Engineer: A phenylalanine on one of the target's helices, surrounded by binder side chains, marks this site. The target is a polymerase nucleotidyl transferase domain-containing protein from unclassified Chloroflexota, possibly just one domain of it.

Target sequence: MSQIMLSIILDELRAKVSDLFGEQLESVILYGSHARGDARTDSDIDILIILLYDFDYFQMVNKVSYLTSEISLKYGVVISSAFITKEEFDQLRTPFLINIKQEGILV

Starting minibinder, 79 residues: QMSSAFEILEALKEEMKFLSLKEKKKFVKELKDILNELLKELIKKFGPVDEGSWEVLKELTKMETIVNILELEVKKEEQ

Computed backbone of the complex, before any changes:
């Protein structure tokens, strides 16, 4: 996948996520192989969505996975999403979050 | 060893390859029900902030996306 195509996909994702969450959206971070620059053709596009307020994780997964599946089908990719509050992102030091803080790219 | 979401999607399409449209719809619905129950159980047991749950939540959310892609493809087949 070209960097131009990745940029187009990420722009559409950012716009739709922003419409969905409005002022609750703090940021969207690209992580994983696409952020590191070692992605294969079939690599997932890994996204962390950072929200300002507490949320019901189950409802959030269902809502966002539908949105990401539409984009995924449109472009022939797979977008994988995770969610966290800004407070948790800033305070937690799990291996998962440490890697994202080191390699993540603001979308 | 670890399969990409794309490889998982293609494997599921291969499993569905010879199913009728009715059977494909049932297969996708059953997958969605299983994933939703697993996600509910994970959130109930660990909560979203537990270190171990982040990796599993990510994988379940990936599976939710994959199954939704399959559902959209099956709906297109109905047309």
């Amino acid at each position: 996948m070209s960097q131009i195509m990745l940029s187009i996909i990420l722009d559409e994702l950012r716009a739709k996520v922003s419409d969905l969450f409005g002022e609750q959206l703090e940021s969207v971070i690209l992580y994983g192989s696409h952020a590191r620059g070692d992605a294969r053709t079939d690599s997932d596009i890994d996204i962390l969505i950072i929200l300002l307020y507490d949320f019901d994780y189950f409802q959030m997964v269902n809502k966002v996975s539908y949105l990401t599946s539409e984009i995924s089908l449109k472009y022939g990719v797979v977008i994988s999403s995770a969610f966290i509050t800004k407070e948790e992102f800033d305070q937690l030091r799990t291996p998962f979050l440490i890697n994202i803080k080191q390699e993540g790219i603001l979308v | 060893q670890m399969s990409s979401a794309f490889e998982i999607l293609e494997a599921l399409k291969e499993e569905m390859k010879f199913l009728s449209l009715k059977e494909k719809k049932k297969f996708v619905k059953e997958l969605k029900d299983i994933l939703n129950e697993l996600l509910k159980e994970l959130i109930k047991k660990f909560g979203p902030v537990d270190e171990g749950s982040w990796e599993v939540l990510k994988e379940l959310t990936k599976m939710e996306t994959i199954v939704n892609i399959l559902e959209l493809e099956v709906k297109k087949e109905e047309q």

Analyst: That residue is target Phe58, which meets the binder's second helix. Every structure and binding outcome here is computed, not measured. Each step mutates the working design, and only a predicted improvement replaces it.

Engineer: Binder Leu72 rests on target Ser69, Glu70 and Leu73. Would you expect p.Leu72Tyr to loosen the hold?

Analyst: Yes, the predicted hold loosens. Of those partners, tyrosine keeps only Leu73, and binder Glu73 loses its contact there. The ring probably fits this helical surface less well than leucine.

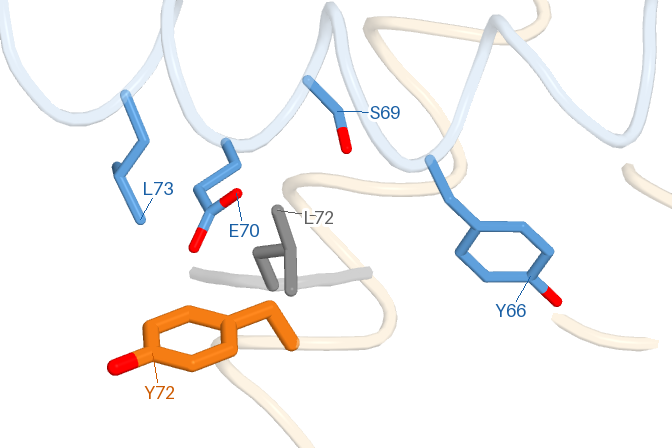
The p.Leu72Tyr site with target Ser69, Glu70 and Leu73; close-ups show old side chains gray, new ones orange and target residues blue. These views use one predicted model apiece and draw its polar contacts as dashes; the discussion ignores those that don't recur across predictions.

Engineer: Take p.Ser4Lys, p.Lys40Met, p.Trp54Phe and p.Lys58Tyr. On the target, serine grazes Asp42, the first lysine meets Phe58, tryptophan covers Ala82, Phe83, Ile84 and Phe96, and the second lysine pairs with Asp46. Where does this variant stand?

Analyst: Behind the working design, as predicted. Position 4 loses contact, methionine keeps target Phe58, and phenylalanine retains only Ile84 and Phe96. Tyrosine hydrogen-bonds to target Tyr31 and Asp46 but sacrifices the salt bridge. No single cause is isolated.

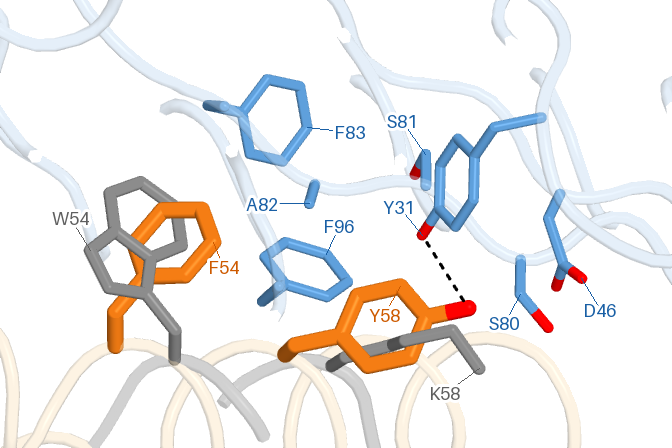
The p.Trp54Phe and p.Lys58Tyr sites with target Tyr31, Asp46, Ala82 and Phe96.

Engineer: Binder Phe6 lies against target Asp42. Rate p.Phe6Ser: helps, hurts or neutral?

Analyst: Neutral, in the prediction. Serine hardly reaches that aspartate, so a ring beside this charged group apparently adds little.

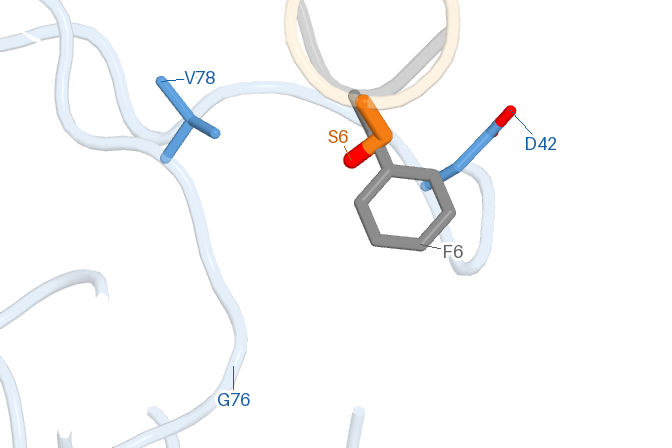
The p.Phe6Ser site with target Asp42, Gly76 and Val78.

Engineer: Binder Lys76 skims target Leu73. I need something at least as good as the working design. Does p.Lys76Glu qualify?

Analyst: Yes, it is predicted to match it. Glutamate is equally peripheral, which probably makes the charge reversal harmless.

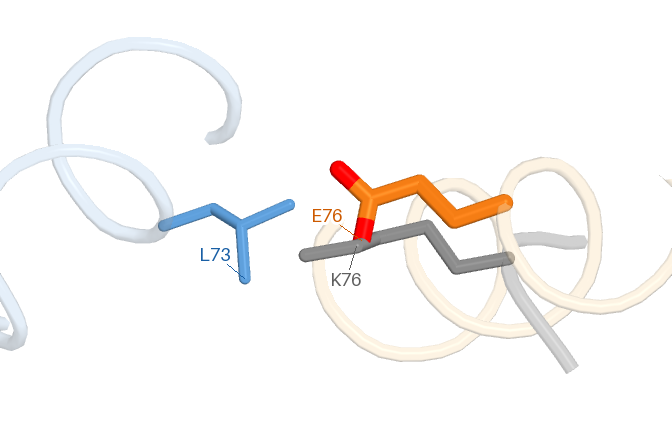
The p.Lys76Glu site with target Leu73.

Engineer: Which way do p.Ser4Gly and p.Lys76Leu shift affinity? The old residues only brush target Asp42 and Leu73.

Analyst: Neither way; predicted affinity is about unchanged. Glycine has no lasting contact and leucine remains marginal, so little seems at stake.

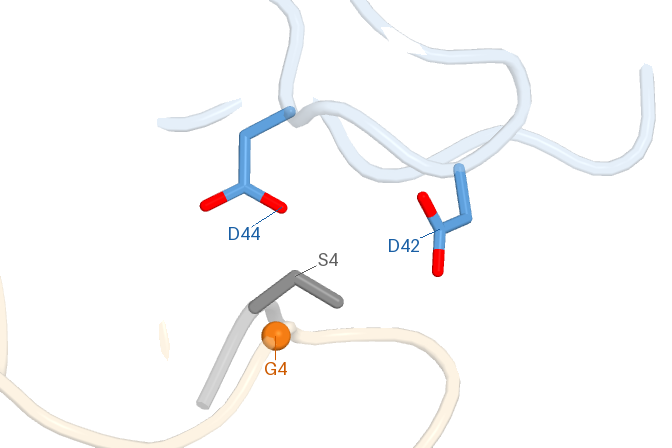
The p.Ser4Gly site with target Asp42 and Asp44.

Engineer: Binder Leu42 has no stable target partner, and binder Asn68 hydrogen-bonds to target Ser65. Would p.Leu42Val with p.Asn68Tyr loosen the hold?

Analyst: No, the modelled hold tightens, and both carry forward. Valine stays out of contact, while tyrosine lies on target Ser65 and Tyr66 and hydrogen-bonds to Asn62. A broad ring with a polar tip plausibly suits that patch, though the valine's share is unknown.

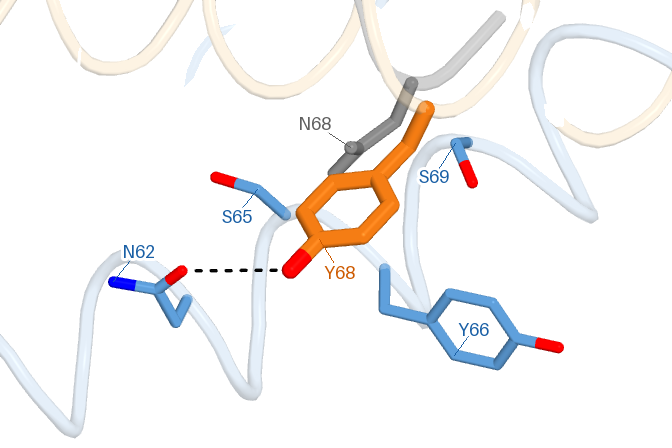
The p.Asn68Tyr site with target Asn62, Ser65 and Tyr66.

Engineer: Binder Ala5 touches target Val78 and makes a backbone hydrogen bond to Asp44. Where does p.Ala5Gly stand?

Analyst: Ahead in predicted binding, so it joins the working design. The backbone bond survives without the valine contact. Binder Lys62 now reaches target Val78, and binder Thr61 gains target Ser65 and Phe83. Removing the methyl may let the binder settle closer.

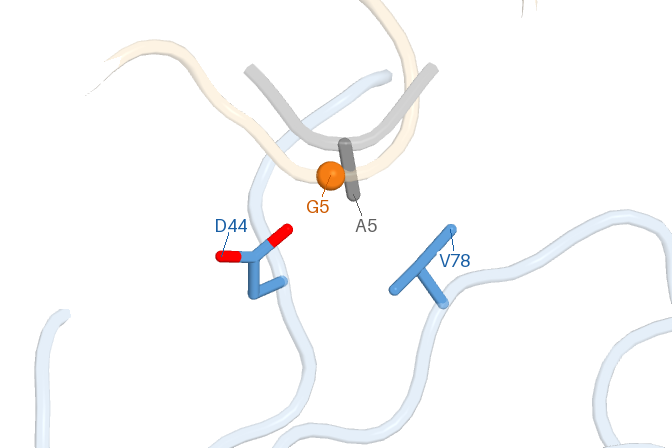
The p.Ala5Gly site with target Asp44 and Val78.

Engineer: Binder Ser4 lightly touches target Asp42 and Asp44. How do you rate p.Ser4Thr?

Analyst: Predicted neutral. Threonine sits against target Asp42, and binder Lys62 against target Asp44, but these additions seem too minor to matter.

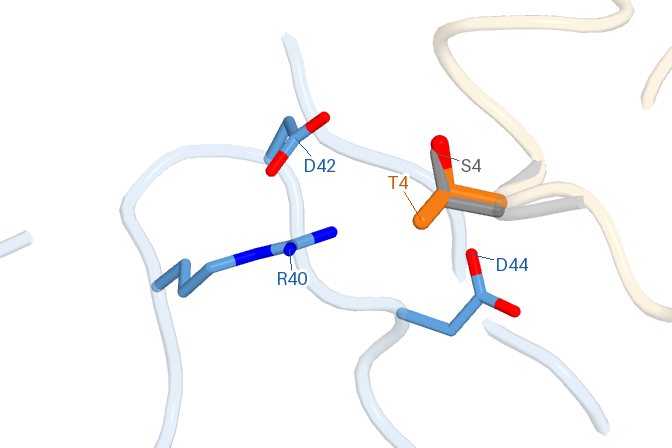
The p.Ser4Thr site with target Arg40, Asp42 and Asp44.

Engineer: Binder Glu55 makes no lasting target contact. Does p.Glu55Met at least equal the working design?

Analyst: Yes, the prediction is a tie. Methionine finds no partner either, which probably explains it.

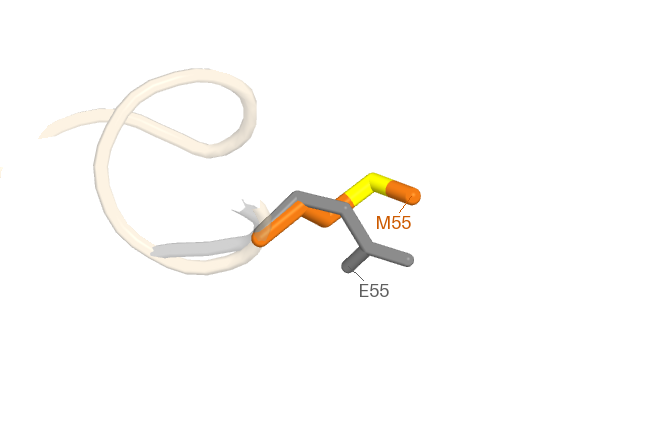
The p.Glu55Met site, with no target residue close enough to draw.

Engineer: Binder Leu39 meets target Phe58 and Val61, and binder Lys58 now meets target Tyr31 and Phe96. Predict the affinity shift for p.Leu39Tyr with p.Lys58Leu.

Analyst: Sharply downward, by the prediction. Tyrosine keeps the same partners, and leucine touches target Ala82 and Phe96. However, binder Glu51 loses its bond to the target Phe96 backbone, and binder Thr61 loses target Ser65 and Phe83. The bulky tyrosine may displace the helices, but either mutation could be responsible.

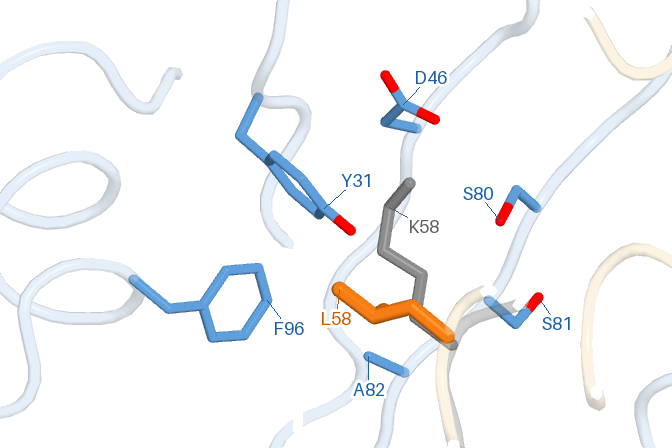
The p.Lys58Leu site with target Tyr31, Ala82 and Phe96.

Engineer: Consider p.Phe6Gln, p.Glu64Ile, p.Thr65Glu and p.Glu71Arg. On the target, phenylalanine touches Asp42, the first glutamate touches Val61, and threonine bonds to Thr68 and contacts Ser69; the other glutamate has no partner. Would the hold loosen?

Analyst: No, it is predicted to tighten, and all four are kept. Binder Glu65 hydrogen-bonds to target Ser65, Thr68, Ser72 and the Ser69 backbone, and lies against Ile79. Glutamine adds a bond to the target Gly76 backbone, isoleucine meets target Val61, and arginine reaches target Tyr66. A carboxylate among hydroxyls looks well matched, but the credit belongs to the group.

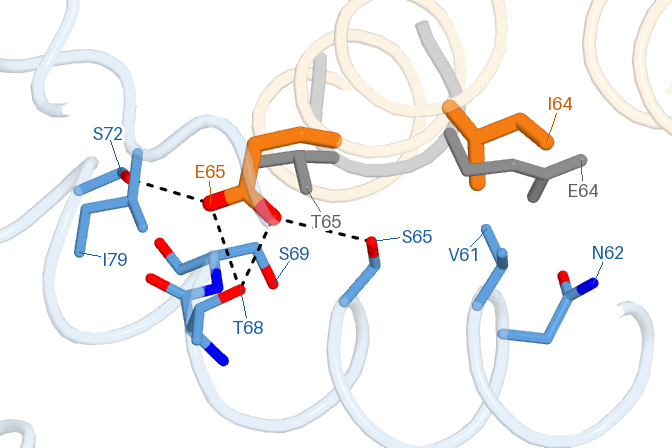
The p.Thr65Glu and p.Glu64Ile sites with target Val61, Ser65, Thr68 and Ser72.

Engineer: Where does p.Glu65Val stand, replacing the residue bonded to those target hydroxyls?

Analyst: Behind the working design in predicted binding. Valine merely touches target Ser65. Short and nonpolar, it cannot make those hydrogen bonds, and this lone change suggests that they matter.

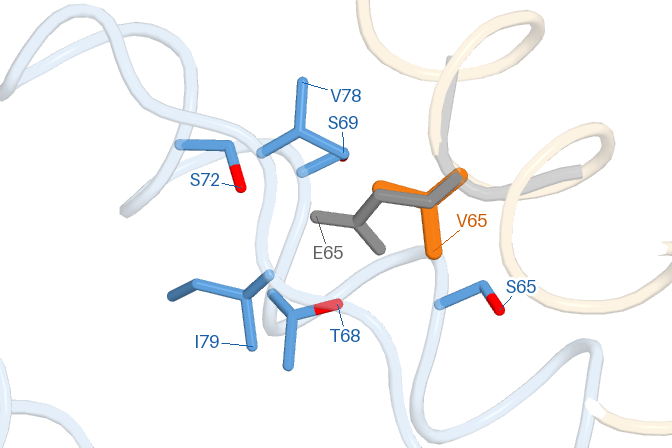
The p.Glu65Val site with target Ser65, Thr68, Ser69 and Ser72.

Engineer: Rate p.Asn36Leu, p.Glu65Lys, p.Ile69Pro and p.Lys76Arg together. On the target, asparagine touches Phe58 and bonds to Asn62, glutamate holds the hydroxyls, isoleucine covers Ser69, Ser72 and Leu73, and lysine grazes Leu73.

Analyst: They are predicted to hurt badly. No reliable bound arrangement emerges, so new contacts are unknown. Proline within a helix and the loss of the carboxylate are both plausible causes.

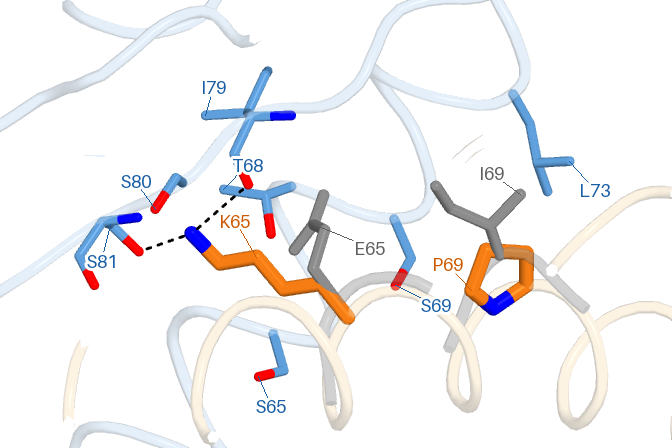
The p.Glu65Lys and p.Ile69Pro sites with target Ser65, Thr68, Ser69 and Leu73.

Engineer: Does p.Ile43Tyr with p.Glu51His, p.Trp54Val and p.Tyr68Gln match the working design? On the target, isoleucine meets Tyr57 and Phe58, glutamate engages Thr94 through Phe96, tryptophan covers Ile84 and Phe96, and tyrosine spans Asn62, Ser65 and Tyr66.

Analyst: No, the prediction falls short. Valine keeps its partners, but histidine loses contact, the new tyrosine retains only target Tyr57, and glutamine only target Ser65. The cost may be spread across these losses.

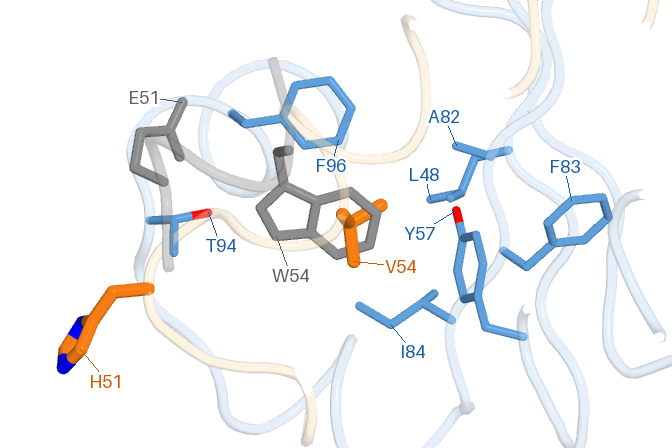
The p.Trp54Val and p.Glu51His sites with target Ile84, Thr94 and Phe96.

Engineer: Binder Ile43 sits on target Tyr57 and Phe58. Which way does p.Ile43Leu move affinity?

Analyst: Expected affinity stays about the same. Leucine touches both rings too, so a similarly sized aliphatic residue appears to serve equally well.

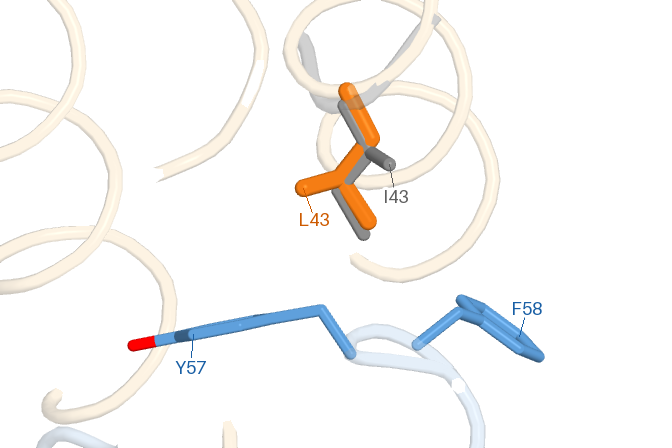
The p.Ile43Leu site with target Tyr57 and Phe58.

Engineer: Would p.Ser4Thr, p.Val49Leu, p.Lys58Asp and p.Glu65Leu loosen the hold? On the target, serine bonds to Asp42, valine touches Leu92, lysine skims Tyr31, Ser80 and Phe96, and glutamate bonds to the hydroxyls.

Analyst: Yes, greatly, in the prediction, and the binder cannot be placed with confidence. Leucine at 65 cannot supply glutamate's bonds, and the new aspartate might repel target Asp46, but both explanations are conjecture.

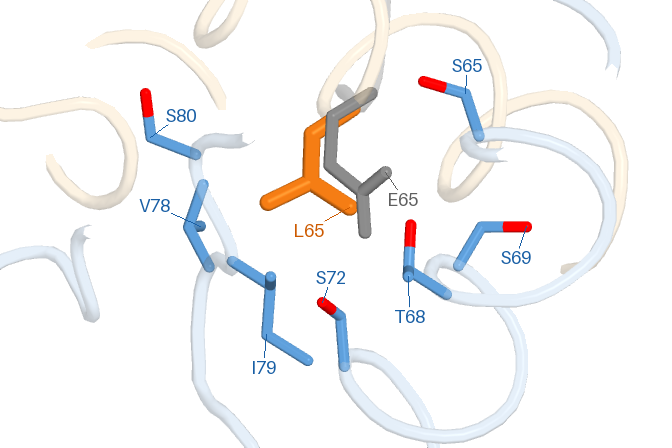
The p.Glu65Leu site, overlaid on the earlier design's pose, with target Ser65, Thr68 and Ser72.

Engineer: Binder Trp54 covers target Ile84 and Phe96, while binder Lys58 only skims the surface nearby. Where does p.Trp54Arg with p.Lys58Ile stand?

Analyst: Level in predicted binding. Arginine keeps target Phe96 and bonds to the Phe83 backbone, while isoleucine meets target Ala82 and Phe96. These contacts may compensate for the missing tryptophan ring.

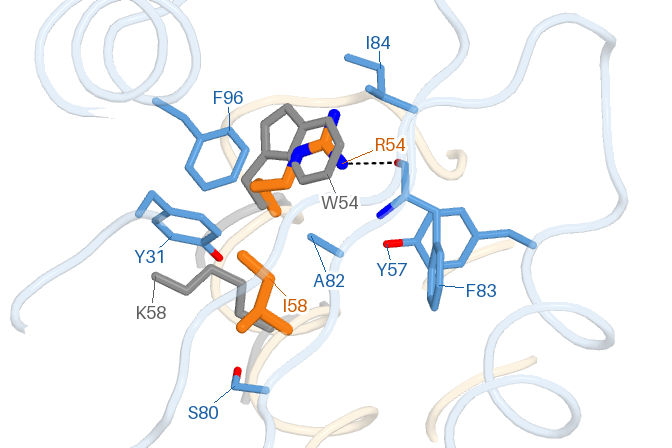
The p.Trp54Arg and p.Lys58Ile sites with target Ala82, Phe83, Ile84 and Phe96.

Engineer: Rate p.Lys76Ile, where lysine just reaches target Leu73.

Analyst: Neutral, as computed. Isoleucine makes the same glancing contact, probably too slight for its hydrophobicity to count.

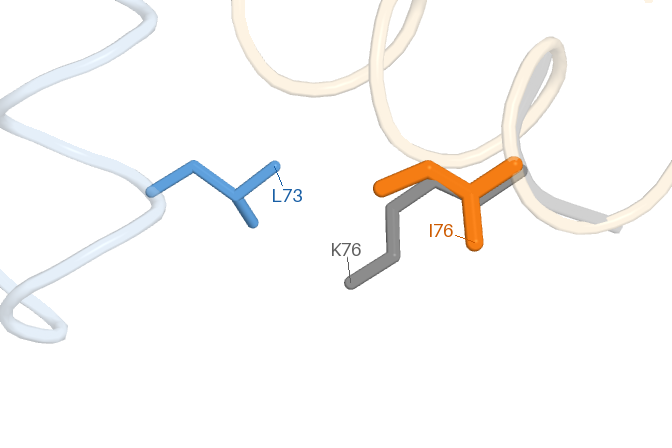
The p.Lys76Ile site with target Leu73.

Engineer: Take p.Leu39Gln, p.Glu51Tyr, p.Glu65Met and p.Tyr68Asn. On the target, leucine meets Phe58 and Val61, the glutamates bond to Thr94 and Phe96 and to the serine-rich helix, and tyrosine bonds to Asn62. Is this at least as good as the working design?

Analyst: No, it is predicted to fall far short. Glutamine keeps leucine's partners but brings a polar group to them. Tyrosine and methionine touch the target without the glutamates' hydrogen bonds, and asparagine bonds only to target Ser65. Lost polar contacts probably contribute, though no mutation can be singled out.

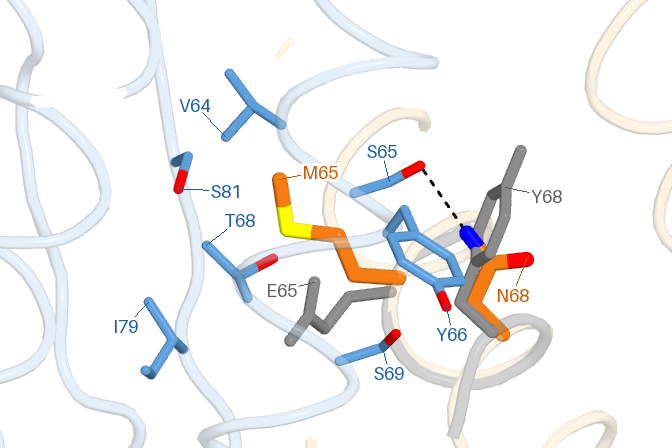
The p.Glu65Met and p.Tyr68Asn sites with target Ser65, Tyr66, Thr68 and Ile79.

Engineer: Which design is best overall?

Analyst: The one carrying p.Ala5Gly, p.Phe6Gln, p.Leu42Val, p.Glu64Ile, p.Thr65Glu, p.Asn68Tyr and p.Glu71Arg. Its predicted binding is far better than the start's, with a confidently modelled interface.

Final sequence: QMSSGQEILEALKEEMKFLSLKEKKKFVKELKDILNELLKEVIKKFGPVDEGSWEVLKELTKMIEIVYILRLEVKKEEQ

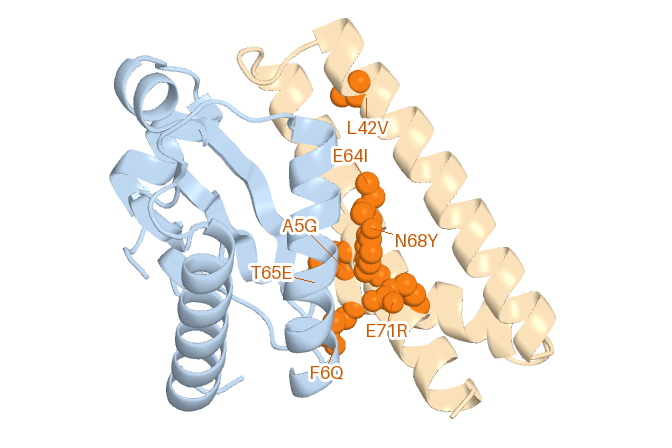
The final complex, with the target pale blue, the binder pale orange and side chains differing from the start as orange spheres.

Engineer: What does this target want from a binder?

Analyst: The predictions favor glutamate at binder position 65, among target Ser65, Thr68 and Ser72, glycine over alanine at 5, and leucine over tyrosine at 72. Single mutations support each of these. Combined mutations suggest tyrosine at 68, reaching target Asn62 and Tyr66, and glutamate at 51, bonding to target Thr94 and the Phe96 backbone.

Around target Tyr57, Phe58 and Val61, the models favor aliphatic residues: leucine at binder 39, and isoleucine or leucine at 43. Target Phe96 accepts tryptophan at binder 54, or arginine there with isoleucine at 58. Binder positions 55 and 76 appear tolerant. The predictions argue against giving up the carboxylate at 65 and, less directly, against tyrosine or glutamine at 39 and proline in the third helix.